Designing a minibinder against the methionine sulfoxide reductase MsrA

A tryptophan, with its broad indole ring, is the most distinctive residue at this site on MsrA from Methanococcoides burtonii. The designs aimed at it are helical minibinders of 91 residues.

Target sequence: MERATFAAGCFWGVEAAFSKVEGVISTKVGYTGGTLKDPTYKDVSTGSTGHAESIDIIFDESVITYGELLEVLWNTHDPTTKDSQGPDHGSQYRSAIFYHDDAQREAALRSREQLERSGKYDSTIKTEIVKASEFSPAEDYHQKYFQKLQFKR

Starting binder: QRYEHTIYNIHKHILRVALRVDDPESEERMEELQEELFDLNAEIFEKASSEEQAEEYLESLEEELEEAEKEGDMEEMEEQLDEFEEFLEEQ

Predicted complex (target, then binder):
Amino acid sequence: MERATFAAGCFWGVEAAFSKVEGVISTKVGYTGGTLKDPTYKDVSTGSTGHAESIDIIFDESVITYGELLEVLWNTHDPTTKDSQGPDHGSQYRSAIFYHDDAQREAALRSREQLERSGKYDSTIKTEIVKASEFSPAEDYHQKYFQKLQFKR
Amino acid sequence: QRYEHTIYNIHKHILRVALRVDDPESEERMEELQEELFDLNAEIFEKASSEEQAEEYLESLEEELEEAEKEGDMEEMEEQLDEFEEFLEEQ
Repeated sequence: MERATFAAGCFWGVEAAFSKVEGVISTKVGYTGGTLKDPTYKDVSTGSTGHAESIDIIFDESVITYGELLEVLWNTHDPTTKDSQGPDHGSQYRSAIFYHDDAQREAALRSREQLERSGKYDSTIKTEIVKASEFSPAEDYHQKYFQKLQFKR
Repeated sequence: QRYEHTIYNIHKHILRVALRVDDPESEERMEELQEELFDLNAEIFEKASSEEQAEEYLESLEEELEEAEKEGDMEEMEEQLDEFEEFLEEQ
């Protein structure tokens, strides 16, 4: 079991996307990358805490690789926008990879470079690649948001 | 997954208003409204006769909440949810 941490805009949809992936064992949404201790959603929503809305993933590396998780990440959002994602504006909605070891850092750098070279985007990739820090879980009502919705019988 | 963007927007309209109101009780009201939205979402899919009608109901609700968000008022949000529930009961 290994851990991965990403930010890619509003964490509701990000969790929905990763929870469907074979080899992902668990997901938790929360806040990381900033300095405010024990932040709330309201604190982070000011855009002034330095925290990003993020997903913390436990995955089975025998089923899915960290590199394959990075491909999922690139398909979940637009990584060319700074401090925003779609209609959501503020540093809390930034694209970021929070690496847990040197292997993840190297894989993230290679994956971002490959995406830049692919020509898929006309603009540069703005995704930050920084060392993971304390992850603060978001409030329970944010967890598994779309999975908790009842669409029909 | 075709409804996911519209459902996302519906929930974000309410969340954005709740965050703008500097009220110590806003988190509790947010949780109550979230439960109401889950119930309403389930009712939309129970009442709709087709996926197309469910999408129409969701889009109509989103438009009403978008307008209510411009007013920046939690009471307007709650009123729009109640009115939509009444509309669905008539269907």

Every structure and outcome here is a computed prediction, and none comes from a laboratory measurement. At the start, the binder's first helix lies against target Trp12, Tyr41 and Phe146, and its second against target Tyr141, Tyr145, Leu149 and Phe151. All mutations are in the binder, and each variant is built from and compared with the best design so far.

1. What happens when p.Gln1Arg is combined with p.Phe45Lys? Result: the variant comes out behind in the prediction. Binder Gln1, at the chain's tip, has no lasting contact, while Phe45 in the second helix rests on target Phe151. Putting a charge in place of that ring may be costly, but the variant has no reliable placement and neither mutation is tested alone.

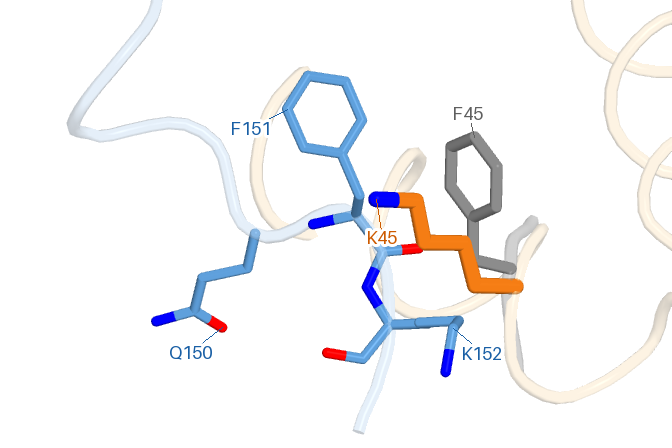
The p.Phe45Lys variant is laid onto the earlier pose near target Gln150, Phe151 and Lys152, with the old side chain gray, the new one orange and target residues blue. Here and below, any dashes link polar atoms that lie close in one sampled model; some don't hold up in repeat predictions, and the text doesn't count them.

2. How does p.Tyr8Ile fare together with p.Phe45Leu? Result: a predicted loss. Binder Tyr8, in the first helix, touches target Cys10, Trp12 and Phe146 and hydrogen-bonds to target Asp88. Isoleucine cannot make that side-chain bond, and leucine offers target Phe151 no ring. Either could matter, and the new pose is too uncertain to tell.

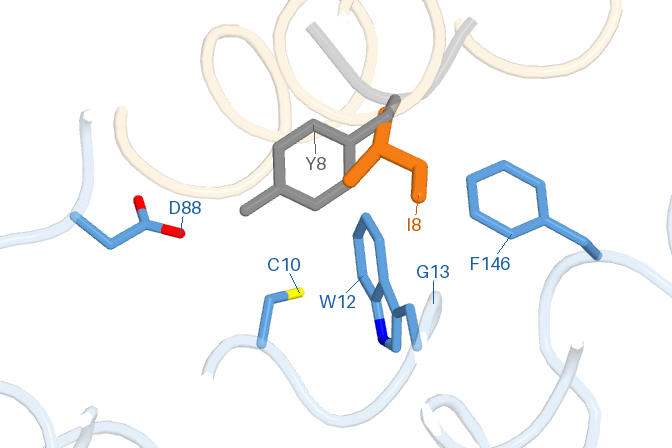
The p.Tyr8Ile mutation is shown with target Cys10, Trp12, Asp88 and Phe146.

3. What follows from p.Glu4Asp and p.Arg16His, both in the first helix? Result: this pair also falls behind in the prediction. Binder Glu4 only grazes target Phe146, and Arg16 has no regular partner, so the contacts explain little. Both replacements favor helices less, a possible reason why no dependable pose emerges.

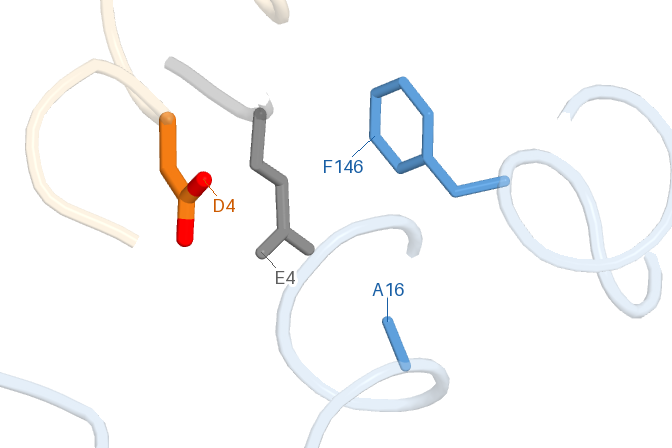
Target Ala16 and Phe146 are drawn beside p.Glu4Asp.

4. What does p.Phe45Met do on its own? Result: the prediction is essentially unchanged, and the starting design stays. Phenylalanine lies against target Phe151, whereas the flexible methionine settles on no target residue. That ring contact therefore seems dispensable in this design.

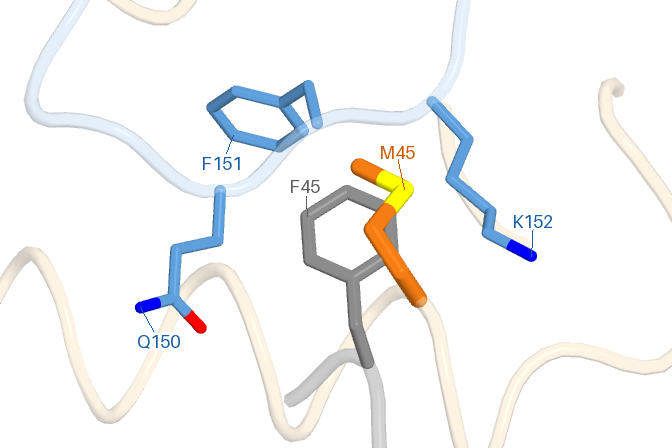
The p.Phe45Met mutation appears near target Gln150, Phe151 and Lys152.

5. Where does p.Tyr8Leu with p.Phe38Trp leave the design? Result: far behind in the prediction. Leucine removes the ring and hydroxyl that binder Tyr8 presents near target Trp12 and Asp88. Binder Phe38, in the second helix, nestles against target Tyr145, Lys148 and Leu149, where tryptophan may be too bulky. No trustworthy pose remains, and the two effects cannot be separated.

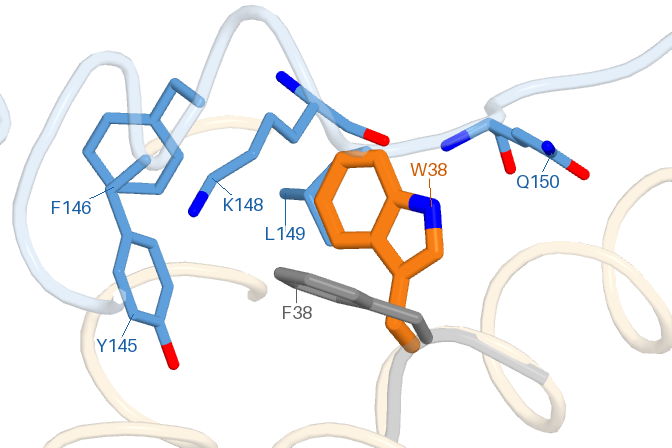
The p.Phe38Trp variant is overlaid on the earlier pose, with target Tyr145, Lys148 and Leu149.

6. What comes of p.Glu27Gln and p.Gln34Arg in the second helix? Result: the pair brings a predicted loss. Binder Glu27 leans on target Tyr141, while Gln34 hydrogen-bonds to that residue's backbone and touches target Tyr145. The mutations make this stretch more positive and lengthen a hydrogen-bonding side chain. That may disturb the fit, though the variant's placement is unresolved.

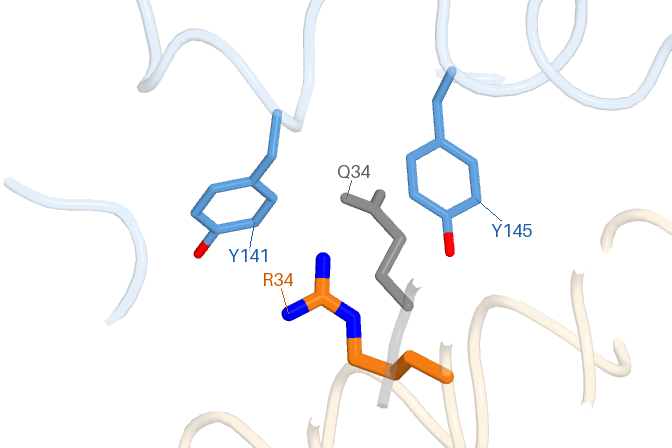
Target Tyr141 and Tyr145 accompany p.Gln34Arg.

7. What is the effect of p.Leu19Ile? Result: the variant comes out ahead in the prediction and becomes the best design so far. Late in the first helix, the binder's leucine touches target Tyr41 and Lys42, while isoleucine keeps only Tyr41. Branching nearer the backbone may suit this spot, but the contacts alone do not account for the gain.

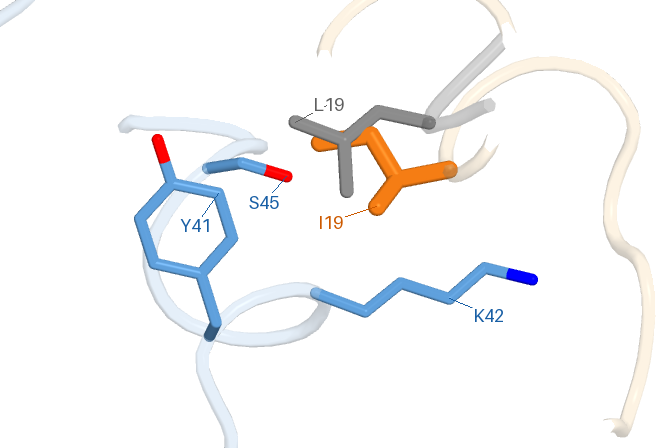
The p.Leu19Ile mutation is drawn with target Tyr41, Lys42 and Ser45.

8. With Ile19 in place, how do p.Glu4Ser and p.Glu35Gln perform? Result: a large predicted loss. Binder Glu4 now has no consistent contact, and Glu35 in the second helix merely brushes target Lys152. Removing two negative charges might weaken attraction to the site's lysines, but such faint contacts hardly explain why the pose becomes unreliable.

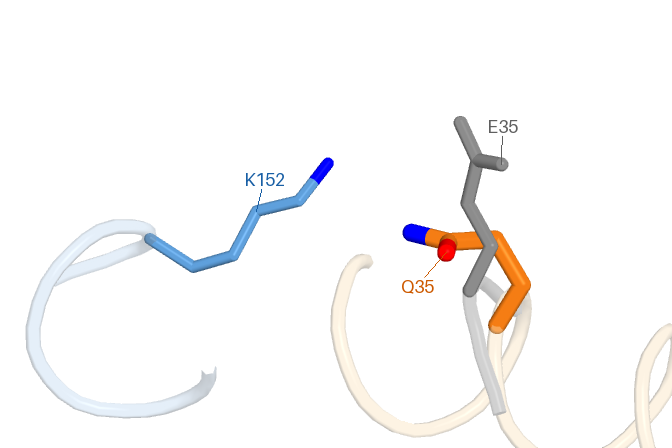
The p.Glu35Gln variant is superimposed on the earlier pose beside target Lys152.

9. What about p.Leu15Phe together with p.Phe38Tyr? Result: the variant drops well behind in the prediction, by a large margin. Binder Leu15, in the first helix, sits against target Trp12 and Tyr41, and Phe38 against target Tyr145, Lys148, Leu149 and Lys152. Both side chains grow, one gaining a ring and the other a hydroxyl. Crowding is plausible at either position, but there is no credible pose to inspect.

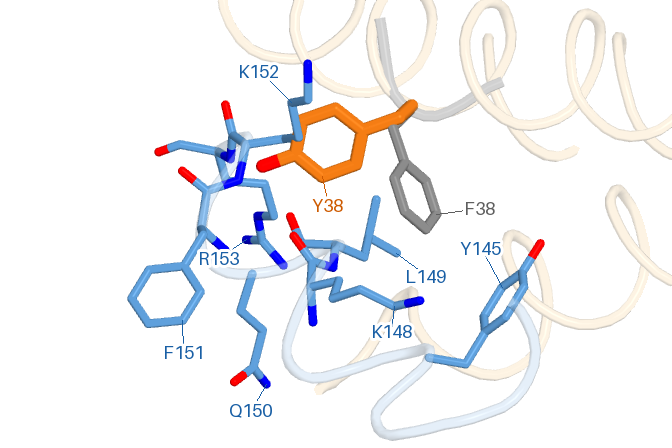
The p.Phe38Tyr variant is placed on the earlier pose, with target Tyr145, Lys148, Leu149 and Lys152.

10. How does p.Tyr8Asp change things? Result: a predicted gain, and the mutation is carried forward. The binder gives up the tyrosine's packing on target Cys10, Trp12 and Phe146 and its hydrogen bond to target Asp88. The aspartate instead sits near Asp88, where like charges should repel.

The whole pose shifts, however. Binder Glu4 meets target Phe146, Ile7 meets target Tyr145, and His11 meets target Tyr141. Binder Lys12 and Leu15 leave target Trp12, and Lys12 loses its hydrogen bond to target Tyr41. The benefit probably comes from this new seating, which the earlier hydrophobic replacements at position 8, each paired with another mutation, did not deliver.

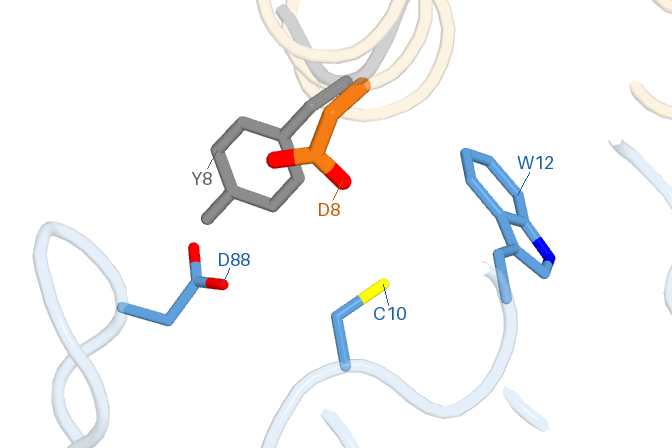
The p.Tyr8Asp mutation is shown with target Cys10, Trp12 and Asp88, the old binder laid onto the new pose.

11. In the design carrying Asp8 and Ile19, what does p.Phe38Leu do? Result: the predicted loss is large. Leucine still touches target Tyr145 but no longer reaches target Lys148 or Leu149, and binder His11 loses target Tyr141. Phenylalanine's flat ring seems to span this patch as leucine cannot. Tryptophan and tyrosine also appeared in losing variants, though never alone.

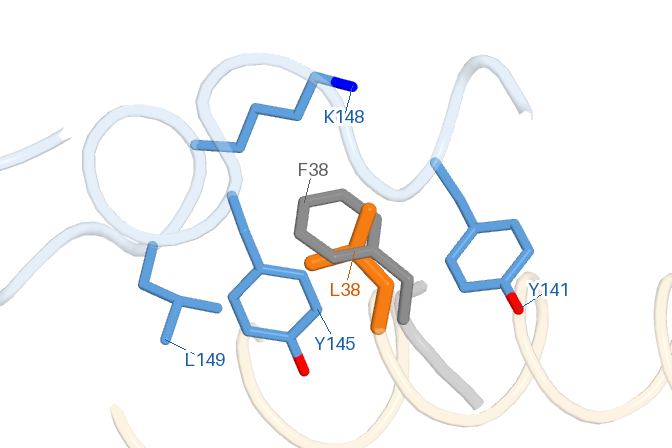
Target Tyr141, Tyr145, Lys148 and Leu149 are shown with p.Phe38Leu.

12. And what of p.Phe45Val? Result: it comes out behind in the prediction. Binder Phe45 now covers target Leu149 and Phe151, while valine reaches only Leu149. A new salt bridge from binder Glu27 to target Lys42 does not compensate. Methionine lost Phe151 without penalty in the earlier pose, so the cost may reflect the new seating, or valine's shortness and poorer fit in a helix.

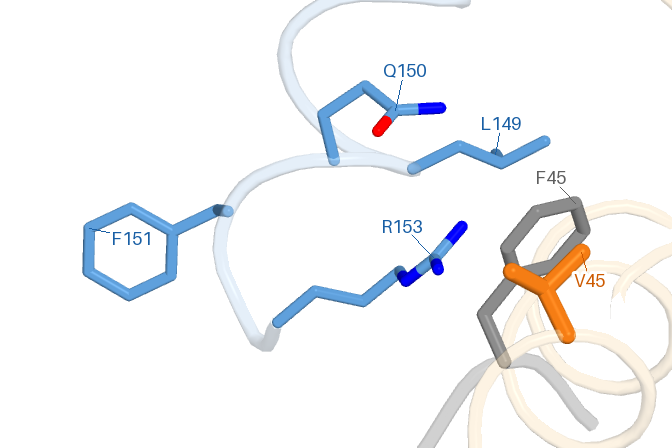
The p.Phe45Val mutation is pictured with target Leu149, Gln150 and Phe151.

13. How does p.Asp8Phe fare alongside p.Glu46Asp? Result: the prediction puts this variant far behind, with no convincing pose. Phenylalanine removes the like-charge pairing with target Asp88, but restores a large ring that may not suit the shifted binder. Binder Glu46, in the second helix, only skims target Lys152, and aspartate has less reach. Neither mutation can be singled out.

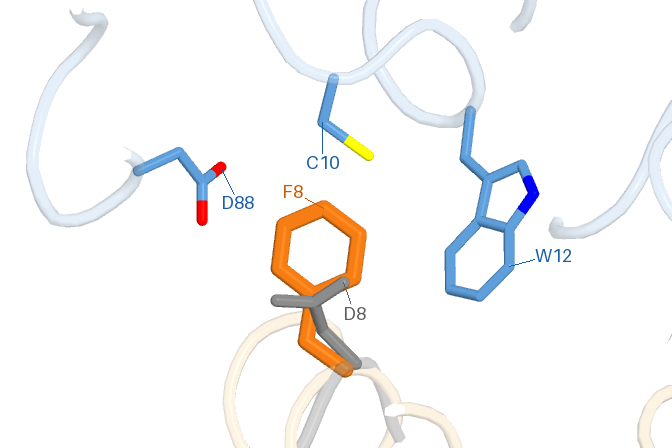
The p.Asp8Phe variant is laid over the earlier pose, with target Cys10, Trp12 and Asp88.

14. What does p.Leu15Phe do by itself? Result: a large predicted loss. Binder Leu15 now fits against target Tyr41, Lys42 and Ser45, and with phenylalanine the binder cannot be placed with confidence. The rigid ring is probably too large for this space. That agrees with its earlier paired appearance, and here it is the only change.

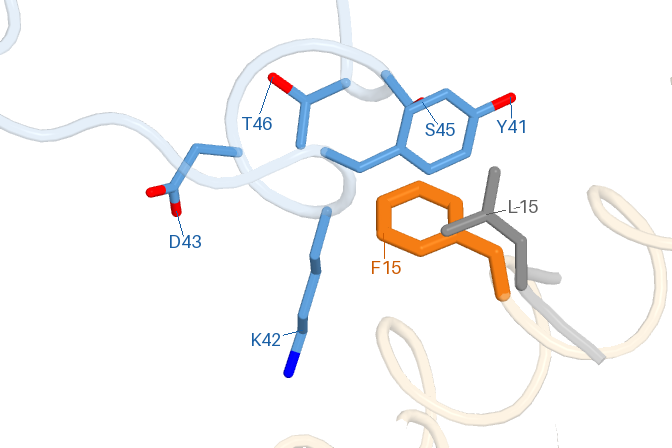
The p.Leu15Phe mutation is seen with target Tyr41, Lys42 and Ser45.

15. What happens with p.His5Arg and p.Ser49Glu? Result: the variant moves ahead in the prediction, and both mutations are kept. Binder His5, in the first helix, touches target Pro87, whereas arginine has no persistent partner. Position 49, in a loop, makes no lasting contact as serine or glutamate. The contacts do not explain the gain, and neither mutation can be credited alone.

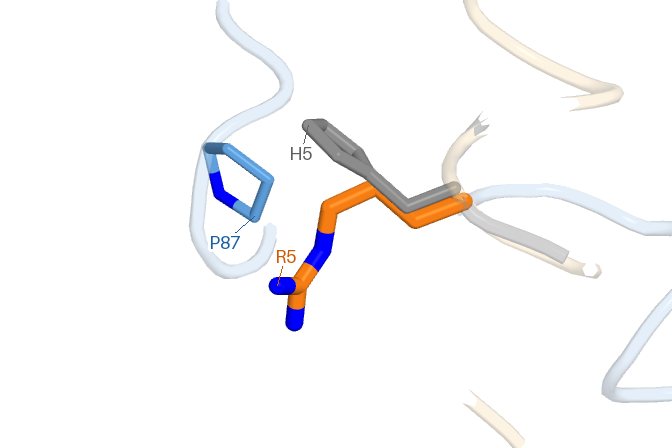
The p.His5Arg mutation is displayed near target Pro87.

The best design overall carries p.His5Arg, p.Tyr8Asp, p.Leu19Ile and p.Ser49Glu. It comes out far ahead of the start in the prediction, with a confidently modelled interface.

Final binder: QRYERTIDNIHKHILRVAIRVDDPESEERMEELQEELFDLNAEIFEKAESEEQAEEYLESLEEELEEAEKEGDMEEMEEQLDEFEEFLEEQ

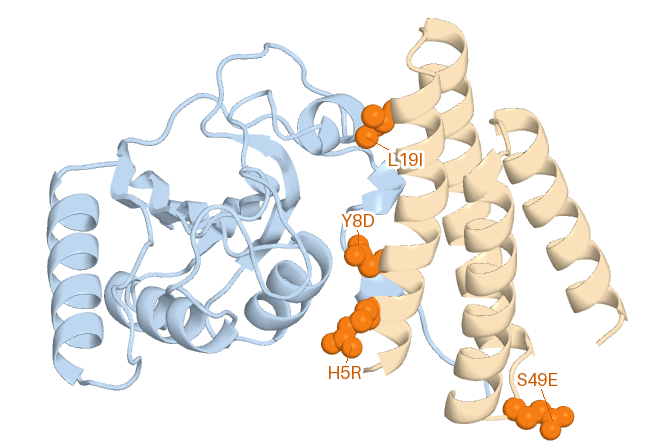
The whole final complex shows the target in pale blue, the binder in pale orange and the side chains that differ from the start as orange spheres.

What does this target want from a binder? The predictions favor snug hydrophobic packing, with the clearest evidence at two binder positions. Phe38 spans target Tyr145, Lys148 and Leu149, and Leu15 fits against target Tyr41, Lys42 and Ser45. Nearby, isoleucine is favored over leucine at 19. Phe45 covers target Leu149, Gln150 and Phe151, although methionine was tolerated there in the starting pose.

In the final model, binder Ile7 and His11 both lie against target Trp12 and Tyr145. Polar side chains complete the interface: binder His11 and Asn41 hydrogen-bond to target Tyr145, binder Lys12 forms a salt bridge with target Asp88, and binder Asp22 forms one with target Lys42. These are modelled contacts that no variant tests directly. At position 8, the predictions favor aspartate over tyrosine despite the nearby negative charge, apparently because the binder sits differently.

The predictions argue against phenylalanine at 15, leucine at 38 and valine at 45. Larger aromatics at 38, hydrophobic replacements at 8 and removal of the glutamates at 4 and 35 also call for caution, though that evidence comes only from paired mutations.